Changing a nanobody against a ketosteroid isomerase-like protein

The starting design is a nanobody modelled against a ketosteroid isomerase-like protein from Alphaproteobacteria, sitting mainly on the target's helices. All structures and binding effects here are computed predictions, not experimental results. Residues are numbered sequentially along each chain, without an antibody numbering scheme.

Target: MTGKELAEAVFGRVDAMKPEAFAELLTEDGSFTFGNFPAAVGREAAAQAVSDFFAGIDGISHDIQDVWESGDTVIVKLGVTYDRKDGQSITLPCANIWTCRDGKIADYRIYMDVNPVFA

Starting design: QVQLVESGGGLVQSGDSLRLSCTASGRNTNFSLMGWYRQAPGKRRELVADILRSGSAYYADSVKGRFTISRDNTKDTVYLQMNSLKPEDTAVYYCNAFDRSRKRDYWGKGTQVTVSS

The binder's Leu33, in CDR1, rests against the target's Arg13 and Ala16. In CDR2, Asp50 forms a salt bridge with target Arg13, Leu52 touches Gly12, and Tyr58 hydrogen bonds to Glu24 and Lys104. In CDR3, Phe98 covers target Asp15 and Ala16, Asn96 and Asp105 hold Lys18, and Lys103 pairs with Asp83.

What does S56T+Y58F+R100K do? The binder's Ser56 grazes target Ala9 and Arg13, Tyr58 lies against Leu25 while bonding to Glu24 and Lys104, and Arg100 brushes Ser61.

Prediction: The variant scores above the start and becomes the best design so far. The pose shifts. Thr56 meets target Met1 and hydrogen bonds to Glu5, while Phe58 settles against Met1, Leu6, Ala9 and Leu25. Lys100 pairs with target Asp15 and bonds to the His62 backbone. Losing the hydroxyl may let the ring occupy a nonpolar patch, but the three changes share the credit.

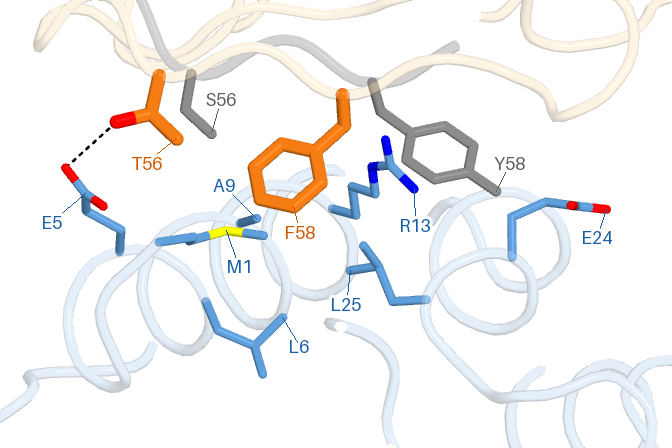
Y58F and S56T near target Met1, Glu5, Ala9 and Leu25, with old side chains gray, new ones orange and target residues blue. Throughout, dashed lines are the polar contacts of just the one model drawn; the text counts only contacts that most of the models share.

How does L33V+D50H+F98N fare? The binder's Leu33 now touches target Gly12 and Arg13, Asp50 pairs with Arg13, and Phe98 covers Asp15 and Ala16.

Prediction: It ranks far lower, and no reliable arrangement emerges. Removing a negative charge while shrinking two nonpolar side chains could cost both attraction and fit.

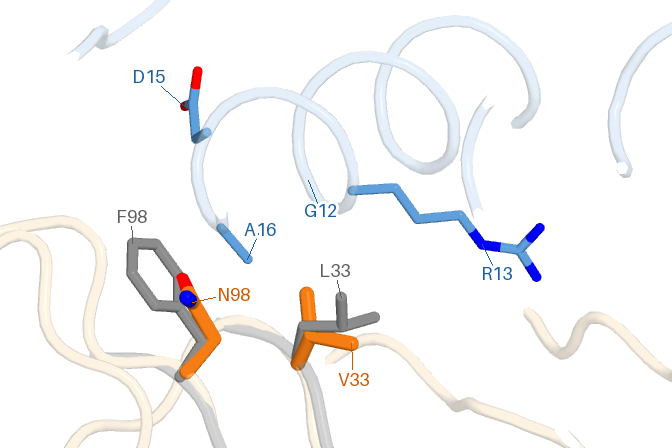
F98N and L33V, laid onto the earlier pose, near target Gly12, Arg13, Asp15 and Ala16.

What about S54N+T56I+F58Y, all in CDR2? Ser54 has no lasting contact, Thr56 bonds to target Glu5, and Phe58 occupies the patch around Ala9 and Leu25.

Prediction: This variant is predicted to weaken binding greatly. Asn54 bonds to target Glu8 and Tyr58 recovers Glu24 and Lys104, but the ring leaves Met1, Leu6 and Ala9. Ile56 has no hydroxyl for Glu5, and Lys100 loses target Asp15. The new hydrogen bonds apparently cannot repay those losses.

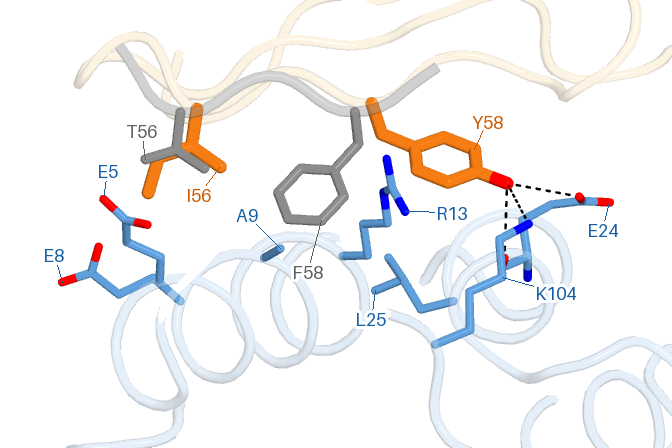
F58Y and T56I near target Glu5, Glu8, Glu24, Leu25 and Lys104.

Where does T56I+F58K lead? Binder Thr56 and Phe58 both touch target Met1, with Thr56 also bonded to Glu5.

Prediction: The variant scores far below the best design so far. In a shifted pose, Ile56 moves to target Glu8, Ala9 and Arg13, and Lys58 lies along Arg13, Ala21, Glu24 and Leu25. Lys100 again loses Asp15. Lysine probably suits the nonpolar patch poorly, although T56I, shared with the previous variant, could also be responsible.

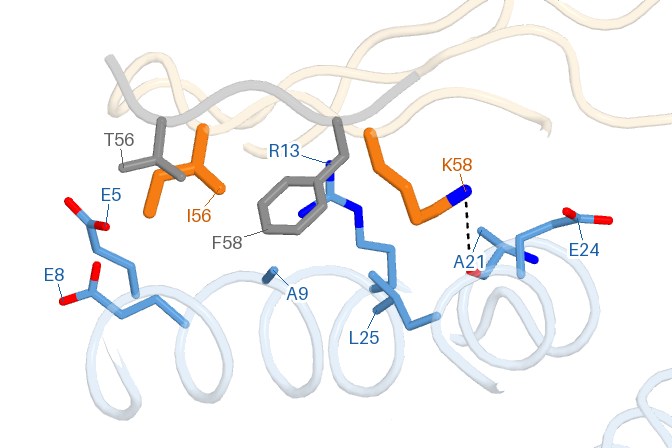
F58K and T56I near target Glu8, Ala9, Arg13, Glu24 and Leu25.

What follows from L33R+K100Q? The binder's Leu33 sits against target Gly12 and Arg13, and Lys100 holds Asp15 and the His62 backbone.

Prediction: The complex is predicted to be greatly destabilized, with no dependable placement for the binder. Arg33 would bring positive charge beside target Arg13, and neutral Gln100 cannot form a salt bridge. Either might matter.

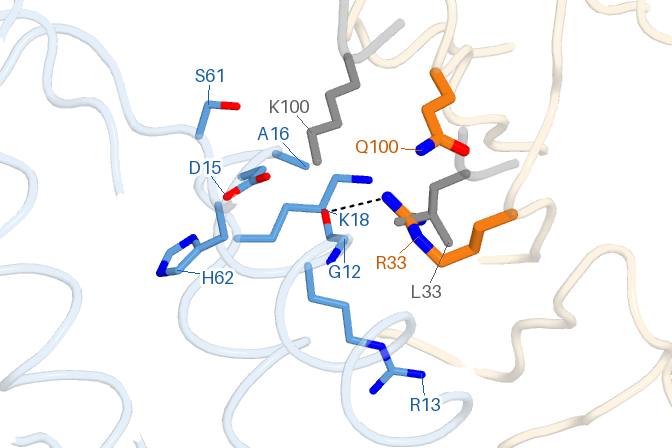
L33R and K100Q near target Gly12, Arg13, Asp15 and His62.

And S54D alone? The binder's Ser54 has no steady partner on the target.

Prediction: It ranks lower. Asp54 lands near target Glu8, and the Thr56 bond to Glu5 disappears, as does the salt bridge from framework Asp61 to target Arg43. Repulsion between the acids probably disturbs the loop, so even a position without contacts can matter.

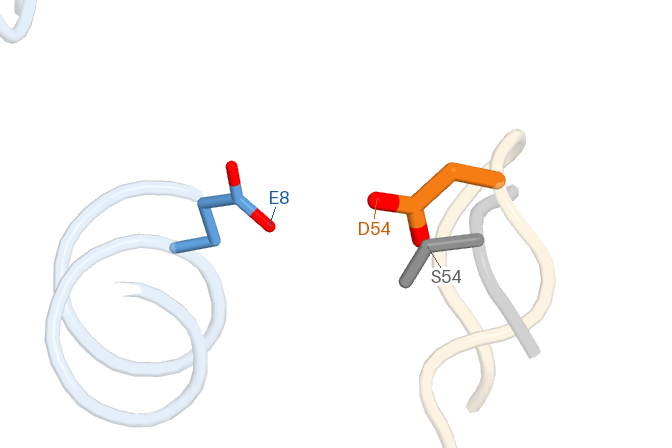
S54D beside target Glu8.

What happens with D50F+D105N? These binder aspartates pair with target Arg13 and Lys18, respectively.

Prediction: Binding is predicted to weaken sharply, and the binder finds no convincing position. Both basic target residues lose their acidic partners, a likely cause, though the two effects cannot be separated.

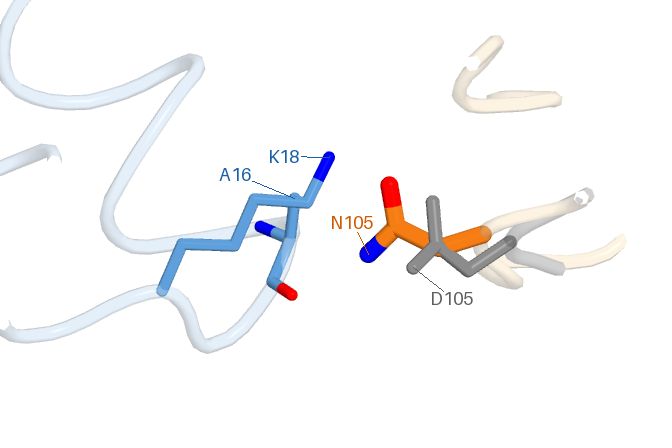
D105N, laid onto the earlier pose, near target Ala16 and Lys18.

How does S54P+T56S+F98P compare? The binder's Ser54 is free, Thr56 touches target Met1 and Glu5, and Phe98 covers Asp15 and Ala16.

Prediction: It scores far below the best design so far. The pose moves, leaving Pro54 without a partner, Ser56 only skimming target Ala9 and Arg13, and Pro98 against Ala16 and Lys18. Phe58 loses target Met1 and Ala9. The prolines may constrain the loops, and serine offers less surface than threonine.

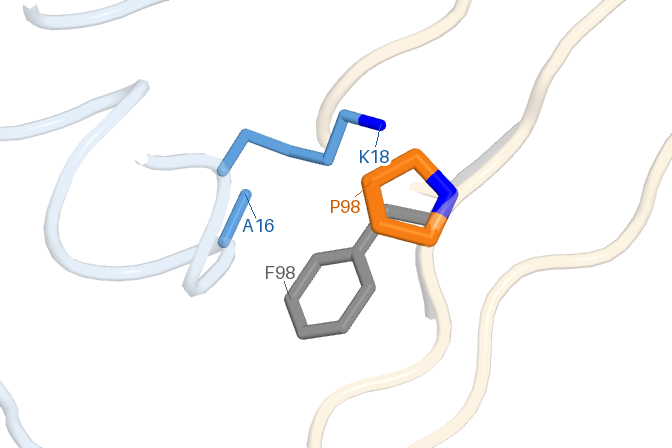
F98P near target Ala16 and Lys18, with the old binder laid onto the new pose.

What of F58S+N96S+D105W? The binder's Phe58 fills the nonpolar patch, while Asn96 and Asp105 both hold target Lys18.

Prediction: The variant ranks far lower, with no trustworthy model of the complex. Serine is probably too small to replace the ring, and Lys18 loses its charged partner at the same time.

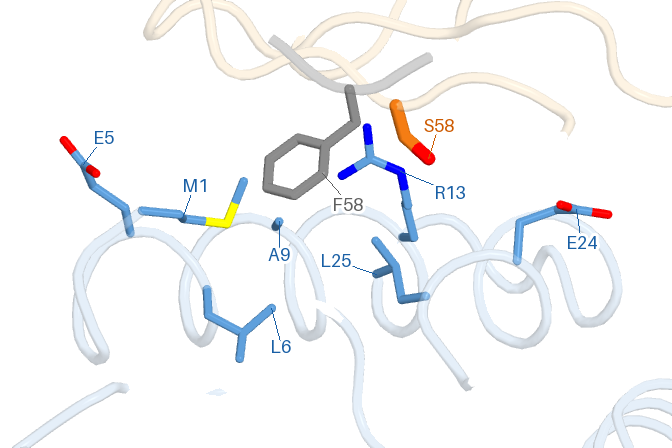
F58S near target Met1, Leu6, Ala9 and Leu25.

What does D50Q+K103H bring? Binder Asp50 and Lys103 form salt bridges with target Arg13 and Asp83, respectively.

Prediction: A large weakening of binding is predicted. Gln50 still hydrogen bonds to target Arg13, while His103 touches Asp15 and Ser61 and bonds to the Ile60 backbone. Binder Asp61 loses target Arg43 and Lys104. Despite a new pairing of binder Arg44 with target Glu20, neutral hydrogen bonds seem a poor substitute for the original charges.

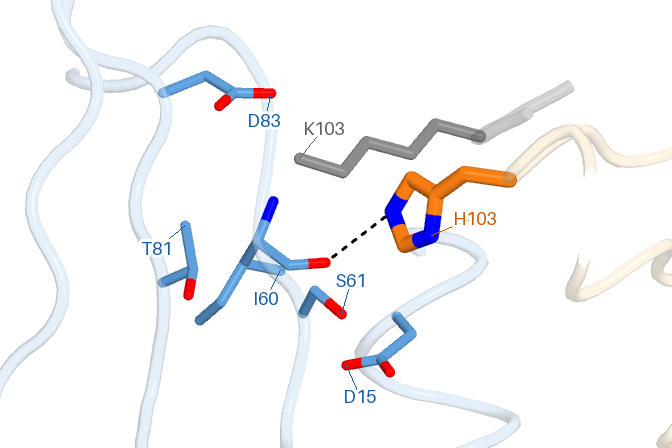
K103H near target Asp15, Ile60, Ser61 and Asp83.

What does D50W do by itself? The binder's Asp50 pairs with target Arg13.

Prediction: This single change scores far below the best design so far and leaves the binding geometry unresolved. It isolates position 50 as important, although lost charge and added bulk are both possible reasons.

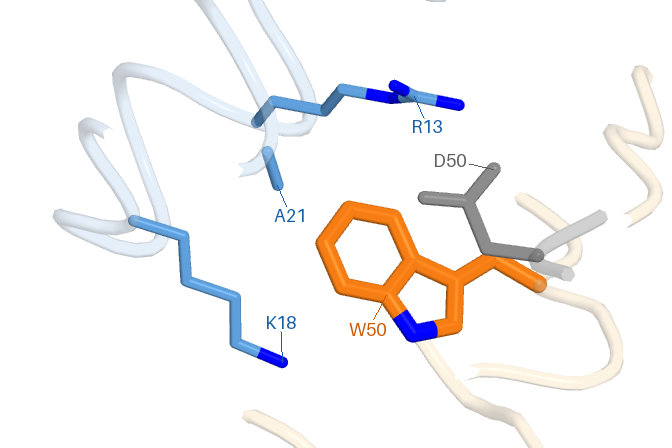
D50W near target Arg13, Lys18 and Ala21.

How about D50Y+L52W? Beside the Asp50 bridge to target Arg13, the binder's Leu52 rests on target Glu8.

Prediction: The pair is predicted to destabilize the complex severely, and no credible pose appears. Every variant replacing Asp50 has ranked far lower, which points to the missing acid and leaves the effect of Trp52 unknown.

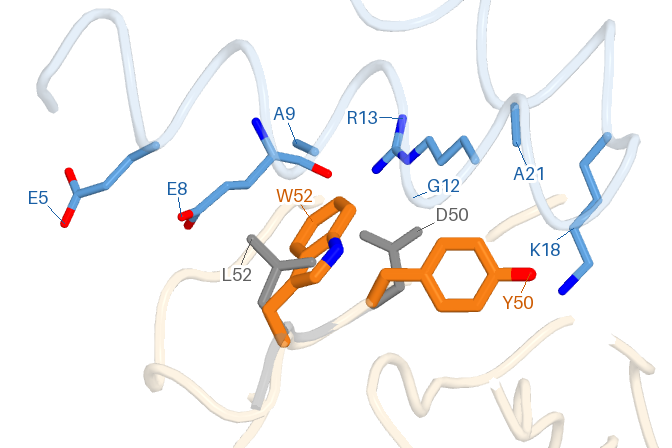
L52W and D50Y, laid onto the earlier pose, near target Glu8, Gly12 and Arg13.

What is the effect of L52R? The binder's Leu52 lies against target Glu8, on a helix.

Prediction: It ranks far lower, without a reliable docking position. Arginine might seem a natural partner for glutamate, but this spot may need a compact nonpolar side chain more than an opposite charge.

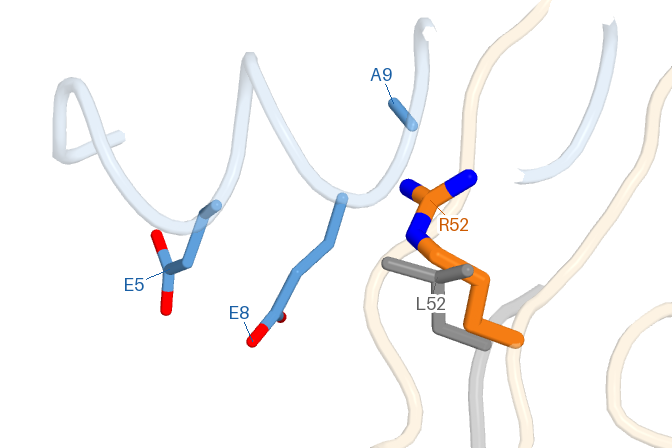
L52R near target Glu5, Glu8 and Ala9.

What is the effect of K103R? The binder's Lys103 pairs with Asp83, on a target strand.

Prediction: The change is predicted to strengthen binding, and this variant becomes the best design so far. Arg103 keeps the salt bridge and also leans on target Ser61, to which Lys100 gains a hydrogen bond. Arginine's broader charged group probably adds contact while preserving the attraction.

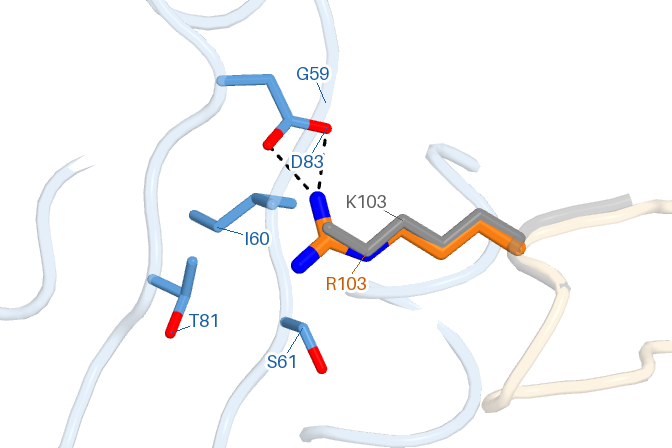
K103R near target Ser61, Thr81 and Asp83.

Where does D105Y leave the design? The binder's Asp105 pairs with Lys18, in a target loop.

Prediction: Far below the best design so far is where it scores, with no settled binding mode. Variants carrying asparagine or tryptophan here also fared badly, alongside other changes, so the negative charge is probably what counts.

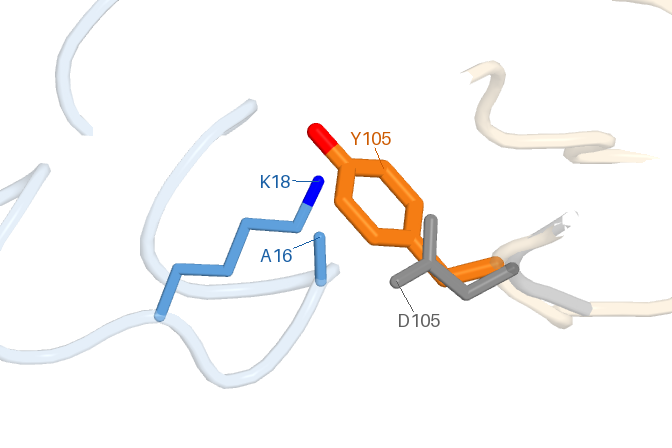
D105Y, laid onto the earlier pose, near target Ala16 and Lys18.

What comes of S32N+L33M, in CDR1? Ser32 makes no persistent contact, and Leu33 touches target Gly12 and Arg13.

Prediction: The pair is predicted to stabilize the complex and is carried forward. Met33 reaches target Ala9, Thr56 gains contact with Met1, and Asn32 has no steady partner. Flexible methionine may fit the helix better, but an indirect contribution from Asn32 cannot be excluded.

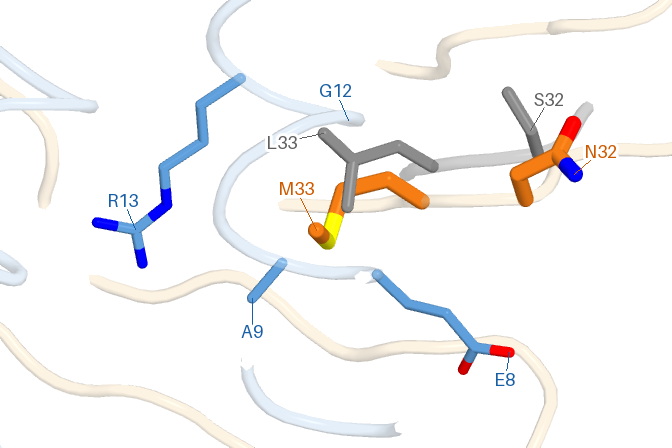
L33M and S32N near target Glu8, Ala9, Gly12 and Arg13.

How does L52R+F98T perform? The binder's Leu52 now touches target Glu5 and Glu8, and Phe98 still covers Asp15 and Ala16.

Prediction: It ranks far lower, and the binder cannot be placed with confidence. L52R alone had that effect earlier, so the result says little about Thr98.

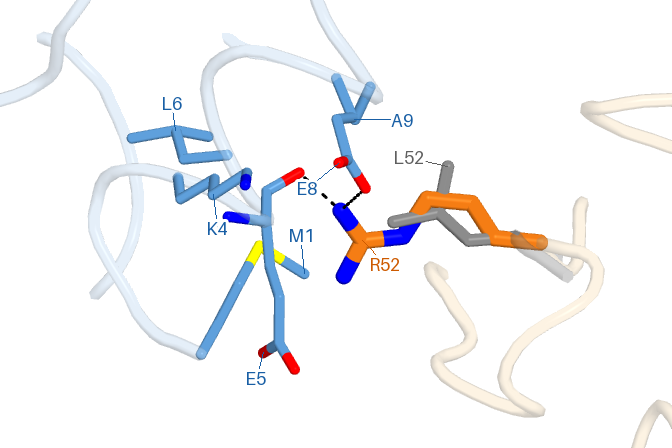
L52R near target Glu5, Glu8 and Ala9.

The best design overall carries S32N+L33M+S56T+Y58F+R100K+K103R. It ranks far higher than the start, and its interface is predicted with confidence.

Final design: QVQLVESGGGLVQSGDSLRLSCTASGRNTNFNMMGWYRQAPGKRRELVADILRSGTAFYADSVKGRFTISRDNTKDTVYLQMNSLKPEDTAVYYCNAFDKSRRRDYWGKGTQVTVSS

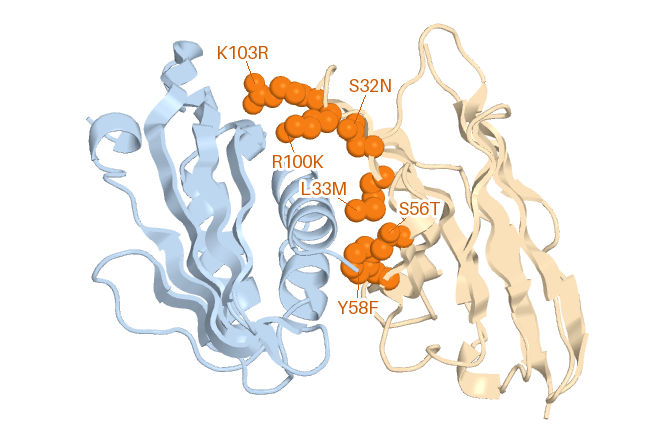
The final complex, with the target pale blue, the binder pale orange and side chains that differ from the start as orange spheres.

What does this target want from a binder? The predictions favor matched charges: Asp50 for the target's Arg13, Asp105 for its Lys18, Lys100 for its Asp15 and Arg103 for its Asp83. They also favor nonpolar contact with the helices, with Phe58 against target Met1, Ala9 and Leu25, Leu52 against Glu5 and Glu8, Met33 against Ala9, and Phe98 over Asp15 and Ala16. Thr56 supplies a small side chain with a hydroxyl for target Glu5. The evidence is most direct at binder positions 50, 52, 54, 103 and 105, where changes were made singly.

The predictions argue against replacing either anchoring aspartate with a neutral or aromatic residue, putting arginine at binder position 52, or placing an acid at position 54 beside target Glu8.